# Design review: a nanobody against a bacterial histidine phosphatase family protein

A tryptophan, set in a helix toward the end of the chain, is the most distinctive residue of the site under review. The target is a bacterial histidine phosphatase family protein, possibly a single domain of it, and the binder is a 121-residue nanobody.

Target sequence: MSVLVLVKHALPQIDPMVPANQWRLSEEGQHFSQVLAQRLAQYELDLIFSSVEPKAIETAQIVATALEKPFEVVKDLHEHDRNSVGFLEKKRFEASVAQFFNQPDLLTFGNETANQAHHRFSRAVMGIIEKYTDKNIVLITHGTVLTLFVSRLVGIEPFAFWKDLELPSWVVLSHPDLGLRSVCKSINNENANGGNRS

Starting nanobody: EVQLVESGGGTVQPGGSLRLSCEVSGTLFNVQNYGWDRQAPGKQRELVATINRTGKAYYADSVKGRFAISRDKDKNTVYLEMNNLKPEDTAVYYCDVITISRDGGDPEQSWGQGTQVTVSS

Predicted structure:
Amino acid sequence: MSVLVLVKHALPQIDPMVPANQWRLSEEGQHFSQVLAQRLAQYELDLIFSSVEPKAIETAQIVATALEKPFEVVKDLHEHDRNSVGFLEKKRFEASVAQFFNQPDLLTFGNETANQAHHRFSRAVMGIIEKYTDKNIVLITHGTVLTLFVSRLVGIEPFAFWKDLELPSWVVLSHPDLGLRSVCKSINNENANGGNRS
Amino acid sequence: EVQLVESGGGTVQPGGSLRLSCEVSGTLFNVQNYGWDRQAPGKQRELVATINRTGKAYYADSVKGRFAISRDKDKNTVYLEMNNLKPEDTAVYYCDVITISRDGGDPEQSWGQGTQVTVSS
Repeated sequence: MSVLVLVKHALPQIDPMVPANQWRLSEEGQHFSQVLAQRLAQYELDLIFSSVEPKAIETAQIVATALEKPFEVVKDLHEHDRNSVGFLEKKRFEASVAQFFNQPDLLTFGNETANQAHHRFSRAVMGIIEKYTDKNIVLITHGTVLTLFVSRLVGIEPFAFWKDLELPSWVVLSHPDLGLRSVCKSINNENANGGNRS
Repeated sequence: EVQLVESGGGTVQPGGSLRLSCEVSGTLFNVQNYGWDRQAPGKQRELVATINRTGKAYYADSVKGRFAISRDKDKNTVYLEMNNLKPEDTAVYYCDVITISRDGGDPEQSWGQGTQVTVSS
């Protein structure tokens, strides 16, 4: 049984002079991408894919180098398009994201609705997993699109899930059936049981 | 949380100088950037200068060569030295910080109440 691993990229370096989708990894993010690679080694990954955003590419490049695996950039794995919004105060940003999840057909935040972002991301994900049906795959992507994909697959509340995802974090799904296997919300907290029986 | 207290605003003649100060307190581990924005009457708030944790500074084109941002880590204070001031520099100046942490996810901005700078004869 193969796995699909969805990764939220590591900590970026803020550059206020350019849009957020052009930011690169911070030095701390580079260090934690090495730690991420060590954690992902357990999944015996075959293929590594990244969104087009530099912070995701750099996360993927560090992981790919450490695991000695090929790495490819793929369209449409990028974050929810909200670069026109700028920086917000924490409570206002979180309220906007909560509304975005709660009103998925309305353009309430950024330049895509939740349904549009989910459709775009899901098409890209399905294109990859259908092409590589027997491979262990990791996708280096972003918190909002990851949340939309996972929360709708498993029927969980998206805002709380989104809020808990650290930089980096990841979700493991079985492939091809897309069953939830585990959630690692924090690089420092190993072995979170996301759905084990008791 | 981060608290920001600006000072040093005032009225100056064209060609004059001012030094703005911002005392920054609270939870500082997650601050990646310290900066100054401004908002002139009827205009949008714009970035003036920002400085990151390593001391690298960035400036808007309109102030390059005239303004200098700096930071005193021991006092947790951010400065904006404004030289050769022009009437178009008249605005409310806001100190701001941008925070991001591994446990918070996305960048967040906080800013102070602002200090008025007026350049007039």

Every structure and every effect on binding here is computed by a predictive model, not measured. Numbering is sequential along each chain and follows no antibody scheme. Each variant is built on the baseline, the best design so far, and compared with it.

## 1. Pro107Phe

Pro107 lies in the binder's third binding loop, CDR3. Its contacts are unknown, because the starting design has no reliable placement on the target. Pro107Phe is predicted to leave the nanobody binding less tightly. The aromatic ring brings no settled pose, and the start remains the baseline.

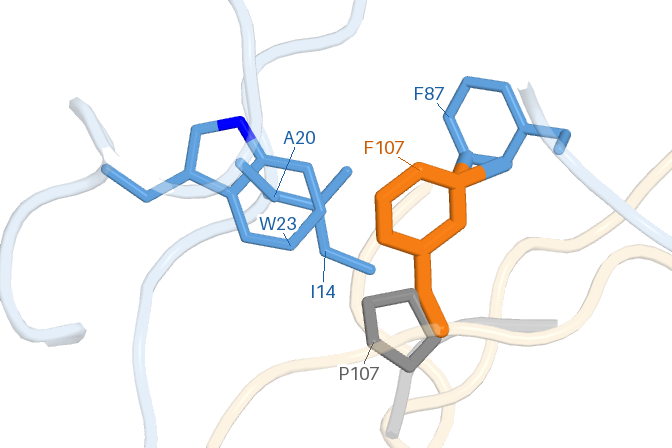
Pro107Phe with target Ile14, Trp23 and Phe87, showing the old side chain in gray, the new in orange and target residues in blue. In every panel, a dashed line is a polar contact in that particular model; the discussion ignores those that don't recur across predictions.

## 2. Arg102Met

Methionine replaces a positively charged CDR3 arginine. The Arg102Met variant shows poorer predicted binding and is dropped. Its placement is too uncertain to supply a reason.

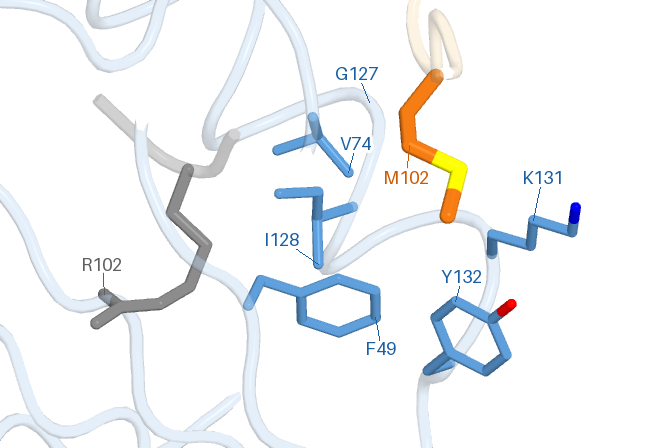
Arg102Met with target Phe49, Ile128 and Tyr132, the old binder overlaid on the new pose.

## 3. Ser101Thr

This CDR3 substitution keeps a hydroxyl and adds a methyl branch. The prediction for Ser101Thr: a worse binder. No dependable interface emerges, and serine stays.

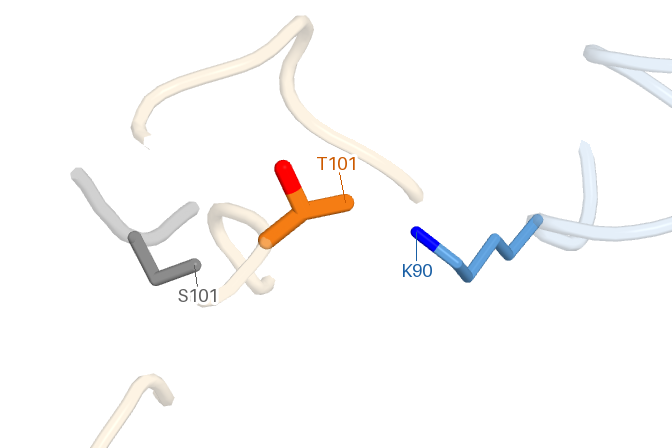
Ser101Thr with target Lys90, the old binder overlaid on the new pose.

## 4. Arg102Gln

Glutamine keeps binder position 102 polar while removing its charge. What Arg102Gln does to modelled binding is reduce it. The complex is still unresolved, and the baseline stands.

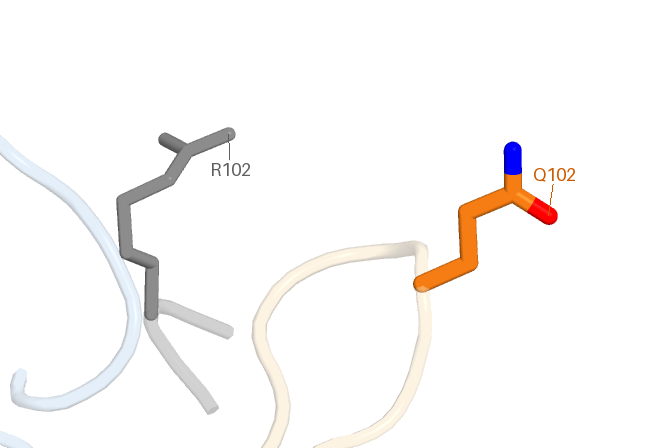
Arg102Gln, the old binder overlaid on the new pose, with no target residue near enough to draw.

## 5. Asp103Glu

An acidic CDR3 side chain grows by one carbon. Asp103Glu is expected to loosen binding. With neither design convincingly docked, the loss is unexplained, and aspartate stays.

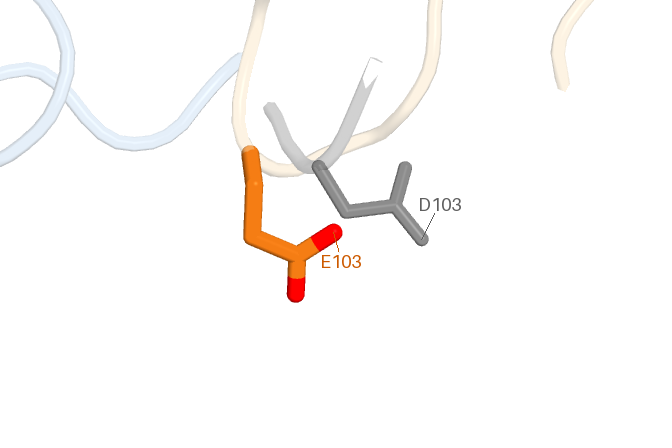
Asp103Glu, the old binder overlaid on the new pose, with no target residue in drawing range.

## 6. Arg53Tyr, Thr99Val, Arg102Asn and Glu108Phe

One CDR2 substitution, at position 53, joins three in CDR3, together removing charges and adding hydrophobic surface. This variant shows poorer computed binding. It finds no trustworthy pose, and all four are discarded without any being singled out.

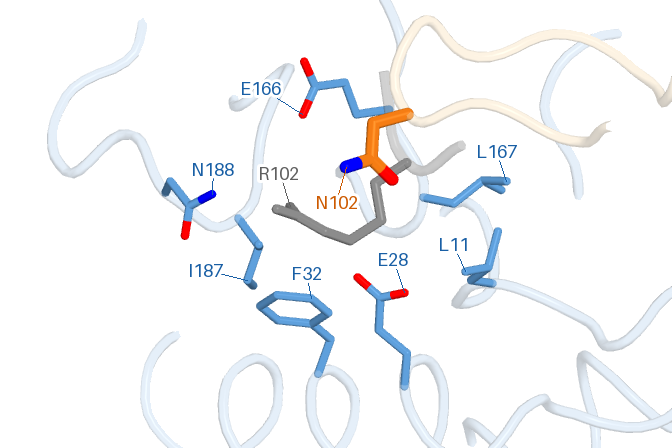
Arg102Asn with target Leu11, Glu28, Phe32 and Leu167.

## 7. Arg102Ser

Small, polar serine replaces the long CDR3 arginine. The modelled result: a worse binder, again without a settled position. Methionine, glutamine and serine all lose to arginine, which may mean its charge is useful, though no contact confirms that.

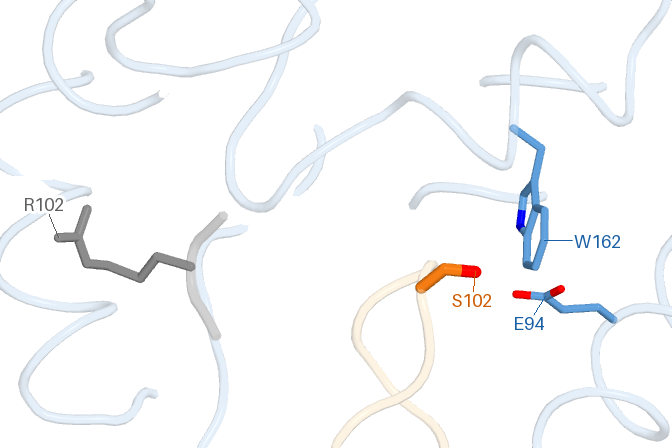
Arg102Ser with target Glu94 and Trp162, the old binder overlaid on the new pose.

## 8. Asn33Thr and Asp106Tyr

Threonine replaces an amide in CDR1, and tyrosine replaces an acid in CDR3. The pair's predicted effect is to reduce binding. The placement remains doubtful, so the cause is unclear and the start is still the baseline.

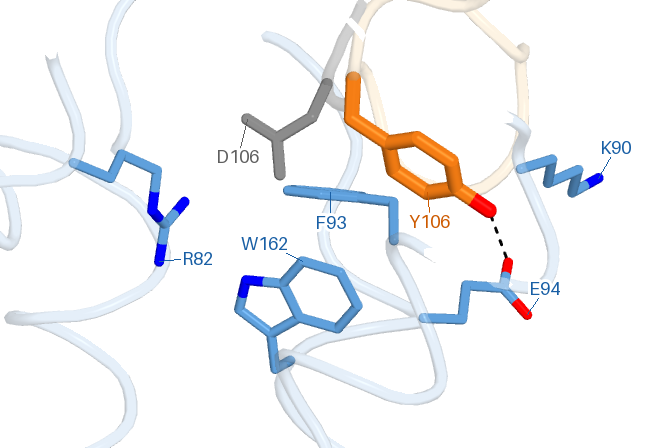
Asp106Tyr with target Lys90, Phe93, Glu94 and Trp162.

## 9. Thr54Glu and Asp106Tyr

The same CDR3 tyrosine now comes with a glutamate in CDR2; neither old residue has assignable contacts. The pair is predicted to leave the nanobody binding more tightly, and it becomes the baseline.

A credible pose appears. Binder Tyr106 lies against target Lys90, Phe93, Glu94 and Trp162, and hydrogen-bonds to Glu94. Tyrosine plausibly suits this helical patch, offering a ring to the aromatic residues and a hydrogen-bond donor to an acid that would repel aspartate. Binder Glu54 makes no consistent contact. Still, tyrosine cannot take sole credit, since it also appears in variant 8: Thr33 may hurt there, or Glu54 may help indirectly here.

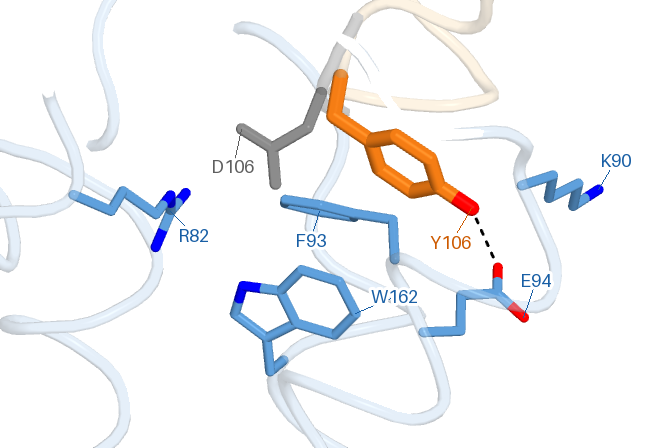
Asp106Tyr with target Arg82, Lys90, Phe93, Glu94 and Trp162.

## 10. Gly105Trp

CDR3 Gly105 only grazes target Lys8 and Leu167. The Gly105Trp variant shows much poorer predicted binding and is dropped. The defined pose is lost, perhaps because the indole has no room, or because the loop needs glycine's backbone freedom beside Tyr106.

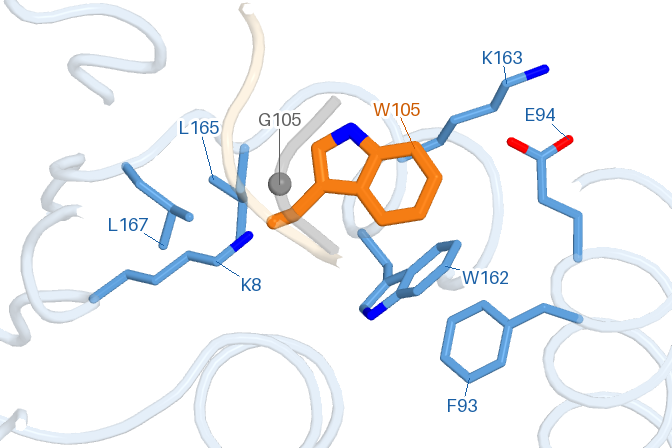
Gly105Trp overlaid on the earlier design's pose, with target Lys8, Phe93, Trp162 and Leu167.

## 11. Tyr58Lys and Pro107Phe

CDR2 Tyr58 rests on target Met17, while CDR3 Pro107 nestles among target Ile14, Trp23 and Phe87. The prediction for replacing both: a far worse binder. The nanobody can no longer be placed reliably, and this variant alone cannot apportion the blame. The baseline stands.

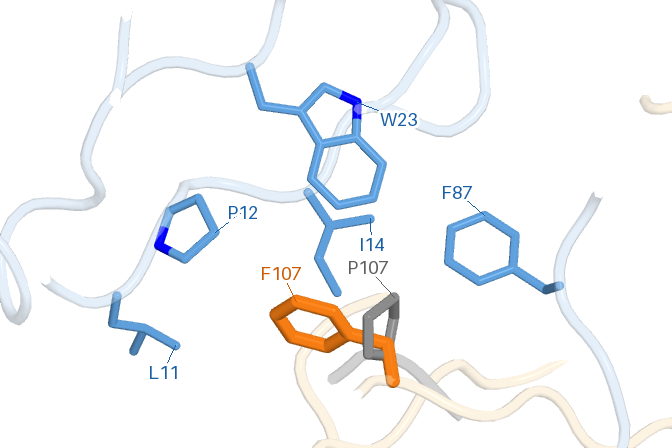
Pro107Phe with target Leu11, Ile14, Trp23 and Phe87.

## 12. Tyr58Lys

Here only the CDR2 tyrosine touching target Met17 is replaced. What Tyr58Lys does to computed binding is improve it greatly, and it is carried forward.

Binder Lys58 keeps the Met17 contact and forms a salt bridge with target Asp15, while framework Leu47 gains contact with target Pro16. Lysine likely serves both needs of this loop, with a hydrocarbon stem for the methionine and a charged tip for the aspartate. This points to Pro107Phe as the liability in variant 11.

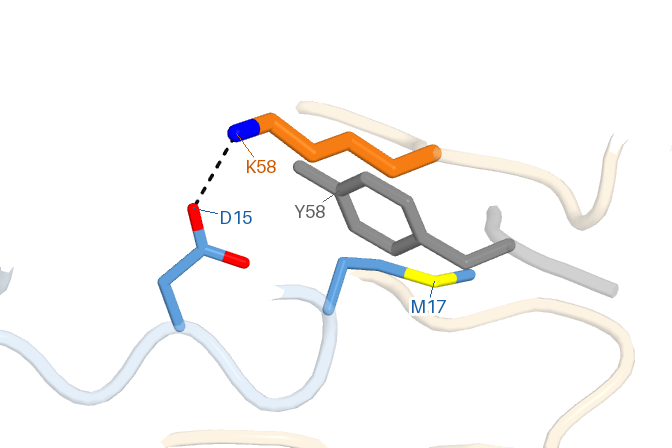
Tyr58Lys with target Asp15 and Met17.

## 13. Glu108Tyr

CDR3 Glu108 lies against target Lys90. Glu108Tyr is predicted to leave the nanobody binding much more tightly, and it joins the baseline.

Tyr108 meets the same lysine. Elsewhere, binder Asp103 reaches target Lys163, and the backbone of binder Gly104 hydrogen-bonds to target Lys8 and the Lys163 backbone. Binder Gln32 gives up its hydrogen bonds to target Pro12 and Gln13, along with its packing on Gln13. The ring may offer the lysine's stem a broader surface and help seat CDR3. A nearby positive charge does not necessarily call for an acidic partner.

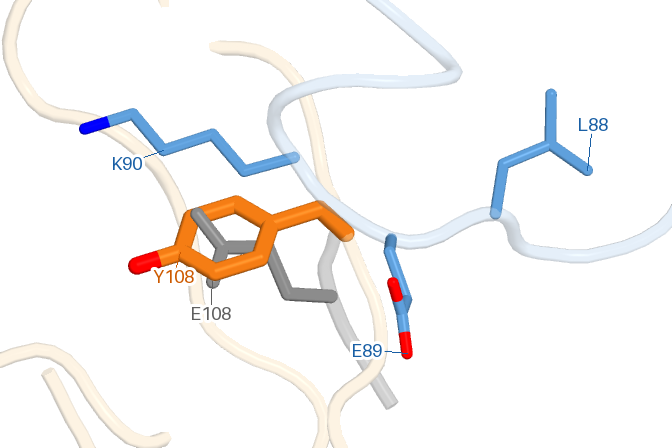
Glu108Tyr with target Leu88, Glu89 and Lys90.

## 14. Pro107Phe

In this baseline, binder Pro107 sits against target Trp23 and Phe87. The Pro107Phe variant shows far poorer modelled binding, so proline stays.

The pose shifts, and Phe107 touches target Pro16 and Trp23 but not Phe87. Binder Ile100 and Arg102 gain contacts, while CDR1 Gln32 and Asn33 leave target Ile14, and Asn33 also leaves Pro16. Compact, rigid proline seems to fit this hydrophobic patch where a larger ring displaces the binder, consistent with every variant carrying Phe107.

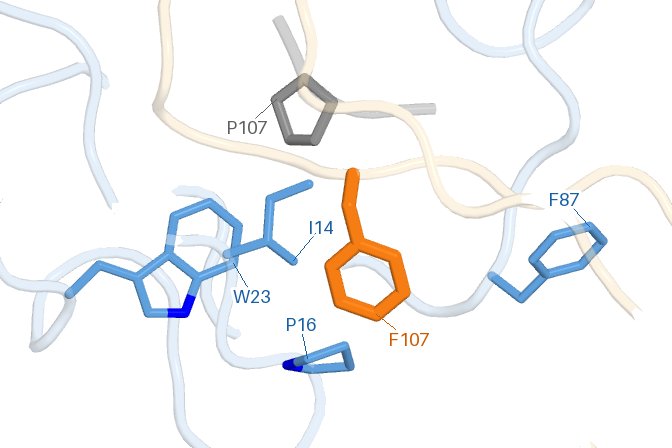
Pro107Phe with target Ile14, Pro16, Trp23 and Phe87.

## 15. Gln109Lys

CDR3 Gln109 leans on target Phe87 and shares a backbone hydrogen bond with target Leu88. The computed verdict on Gln109Lys: a much worse binder, which is set aside.

Lys109 preserves both interactions, so local contacts do not explain the drop. Farther away, binder Ile100 gains target Pro12, but binder Gln32 and Asn33 lose target Ile14, and binder Thr50 loses target Met17. That loosening may be the cost.

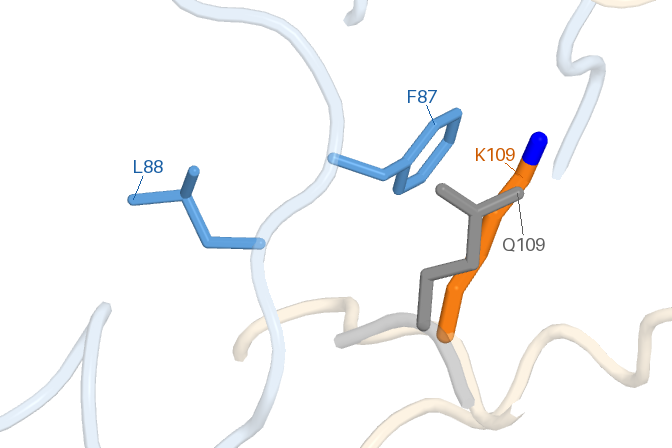
Gln109Lys with target Phe87 and Leu88.

## 16. Ser101Arg

CDR3 Ser101 makes only glancing contact with target Lys90. The predicted effect of Ser101Arg is to reduce binding sharply, and the baseline stands.

Arg101 merely brushes target Leu11 and Leu167. Binder Arg102 gains a salt bridge with target Glu28 and binder Ile100 packs more widely, but CDR1 again loses contacts with target Ile14 and Pro16. The new salt bridge apparently cannot repay that lost packing.

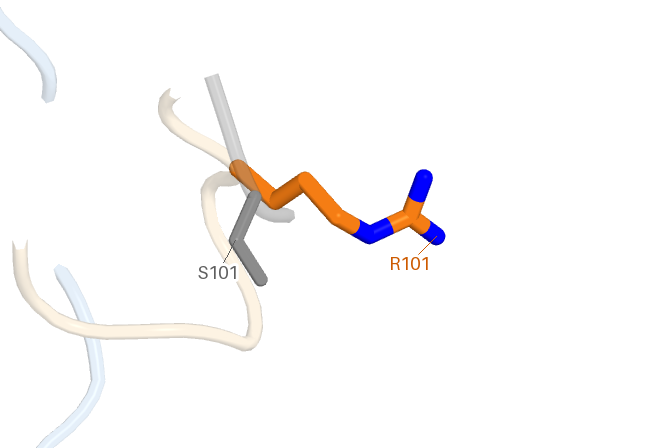
Ser101Arg, the old binder overlaid on the new pose, with no target residue close enough to show.

## 17. Ile100His and Gln109Lys

In CDR3, Ile100 touches target Leu11 and Ile14, and Gln109 engages target Phe87 and Leu88. Together the substitutions are expected to weaken binding, and the pair is dropped.

Both positions keep their partners, and His100 adds target Pro12. Binder Arg102 engages target Glu28, Phe32 and Leu167, yet the same CDR1 contacts disappear, a likely source of the loss. The decline is smaller than with Gln109Lys alone, so histidine may compensate in part.

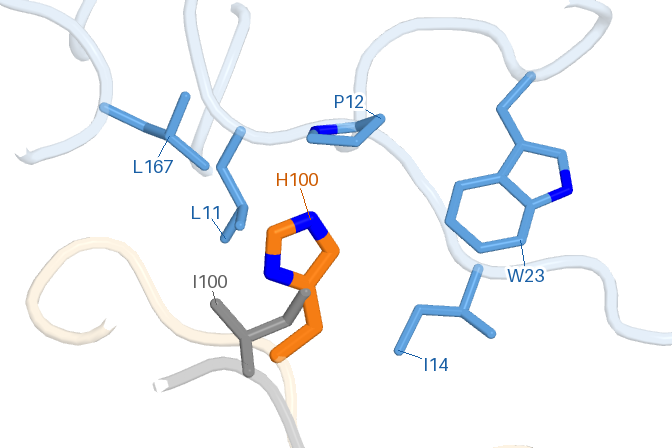
Ile100His with target Leu11, Pro12 and Ile14.

## 18. Asn33Val, Ile98Val, Asp103Pro and Gln109Lys

CDR1 Asn33 and CDR3 Ile98 both touch target Ile14 and Pro16, with Ile98 also reaching Phe87. Binder Asp103 contacts target Lys163 but sits near the like-charged Glu166, and binder Gln109 meets target Phe87 and Leu88. This variant shows better predicted binding, and all four substitutions are kept.

Val33 and Lys109 retain their predecessors' contacts, Val98 lets go of Pro16, and Pro103 rests on target Asp164 and Glu166. Binder Gly104 loses a backbone hydrogen bond with target Leu165. Valine at 33 may better match its nonpolar partners, and proline may relieve repulsion while stiffening the loop. Neither idea is tested separately, and Lys109, unfavorable alone, may simply be tolerated here.

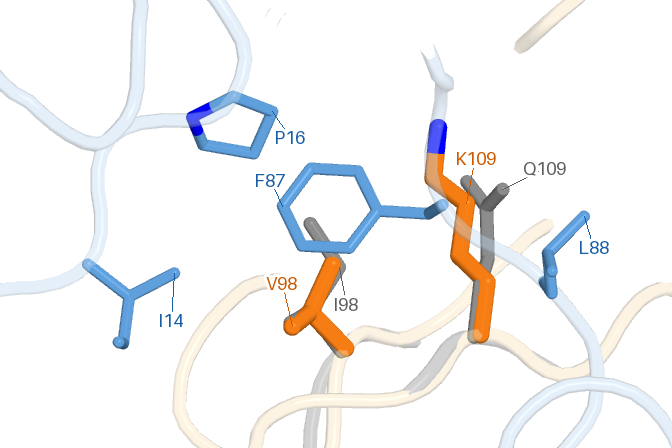
Gln109Lys and Ile98Val with target Ile14, Pro16, Phe87 and Leu88.

## The resulting design

Variant 18 is the best overall, with a confidently modelled interface and far better predicted binding than the start. It carries Asn33Val, Thr54Glu, Tyr58Lys, Ile98Val, Asp103Pro, Asp106Tyr, Glu108Tyr and Gln109Lys.

Final nanobody: EVQLVESGGGTVQPGGSLRLSCEVSGTLFNVQVYGWDRQAPGKQRELVATINREGKAKYADSVKGRFAISRDKDKNTVYLEMNNLKPEDTAVYYCDVVTISRPGGYPYKSWGQGTQVTVSS

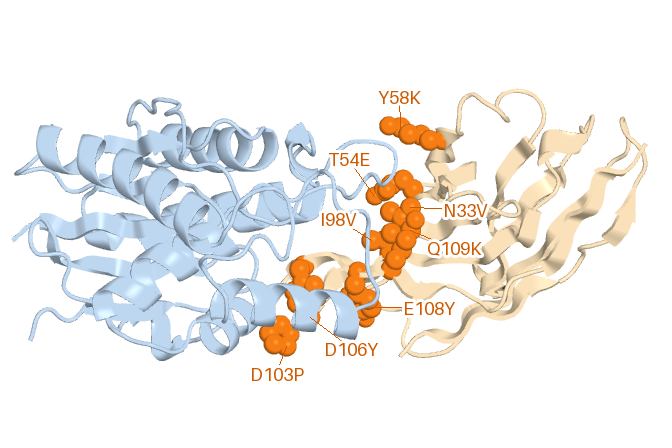
The whole final complex, with the target pale blue, the binder pale orange and side chains that differ from the start as orange spheres.

## What this target wants

The predictions favor tyrosines against the target's helical patch: binder position 106 beside Phe93, Glu94 and Trp162, and position 108 on Lys90. They also favor lysine at binder position 58, spanning target Asp15 and Met17. Lys58 and Tyr108 have the clearest support, each giving a large predicted gain alone.

The target's nonpolar surface of Leu11, Ile14, Pro16, Trp23 and Phe87 appears to suit compact, nonpolar side chains, supplied by binder Val33, Val98, Ile100 and Pro107. Binder Leu47 and Thr50 cover target Pro16 and Met17, while backbone hydrogen bonds at binder positions 104 and 109 secure CDR3. An uncharged residue at 103 plausibly suits the nearby target Glu166.

The predictions disfavor tryptophan at binder position 105, phenylalanine at 107, arginine at 101 and lysine introduced alone at 109. They also argue against winning new CDR3 contacts at the expense of CDR1's hold on target Ile14 and Pro16.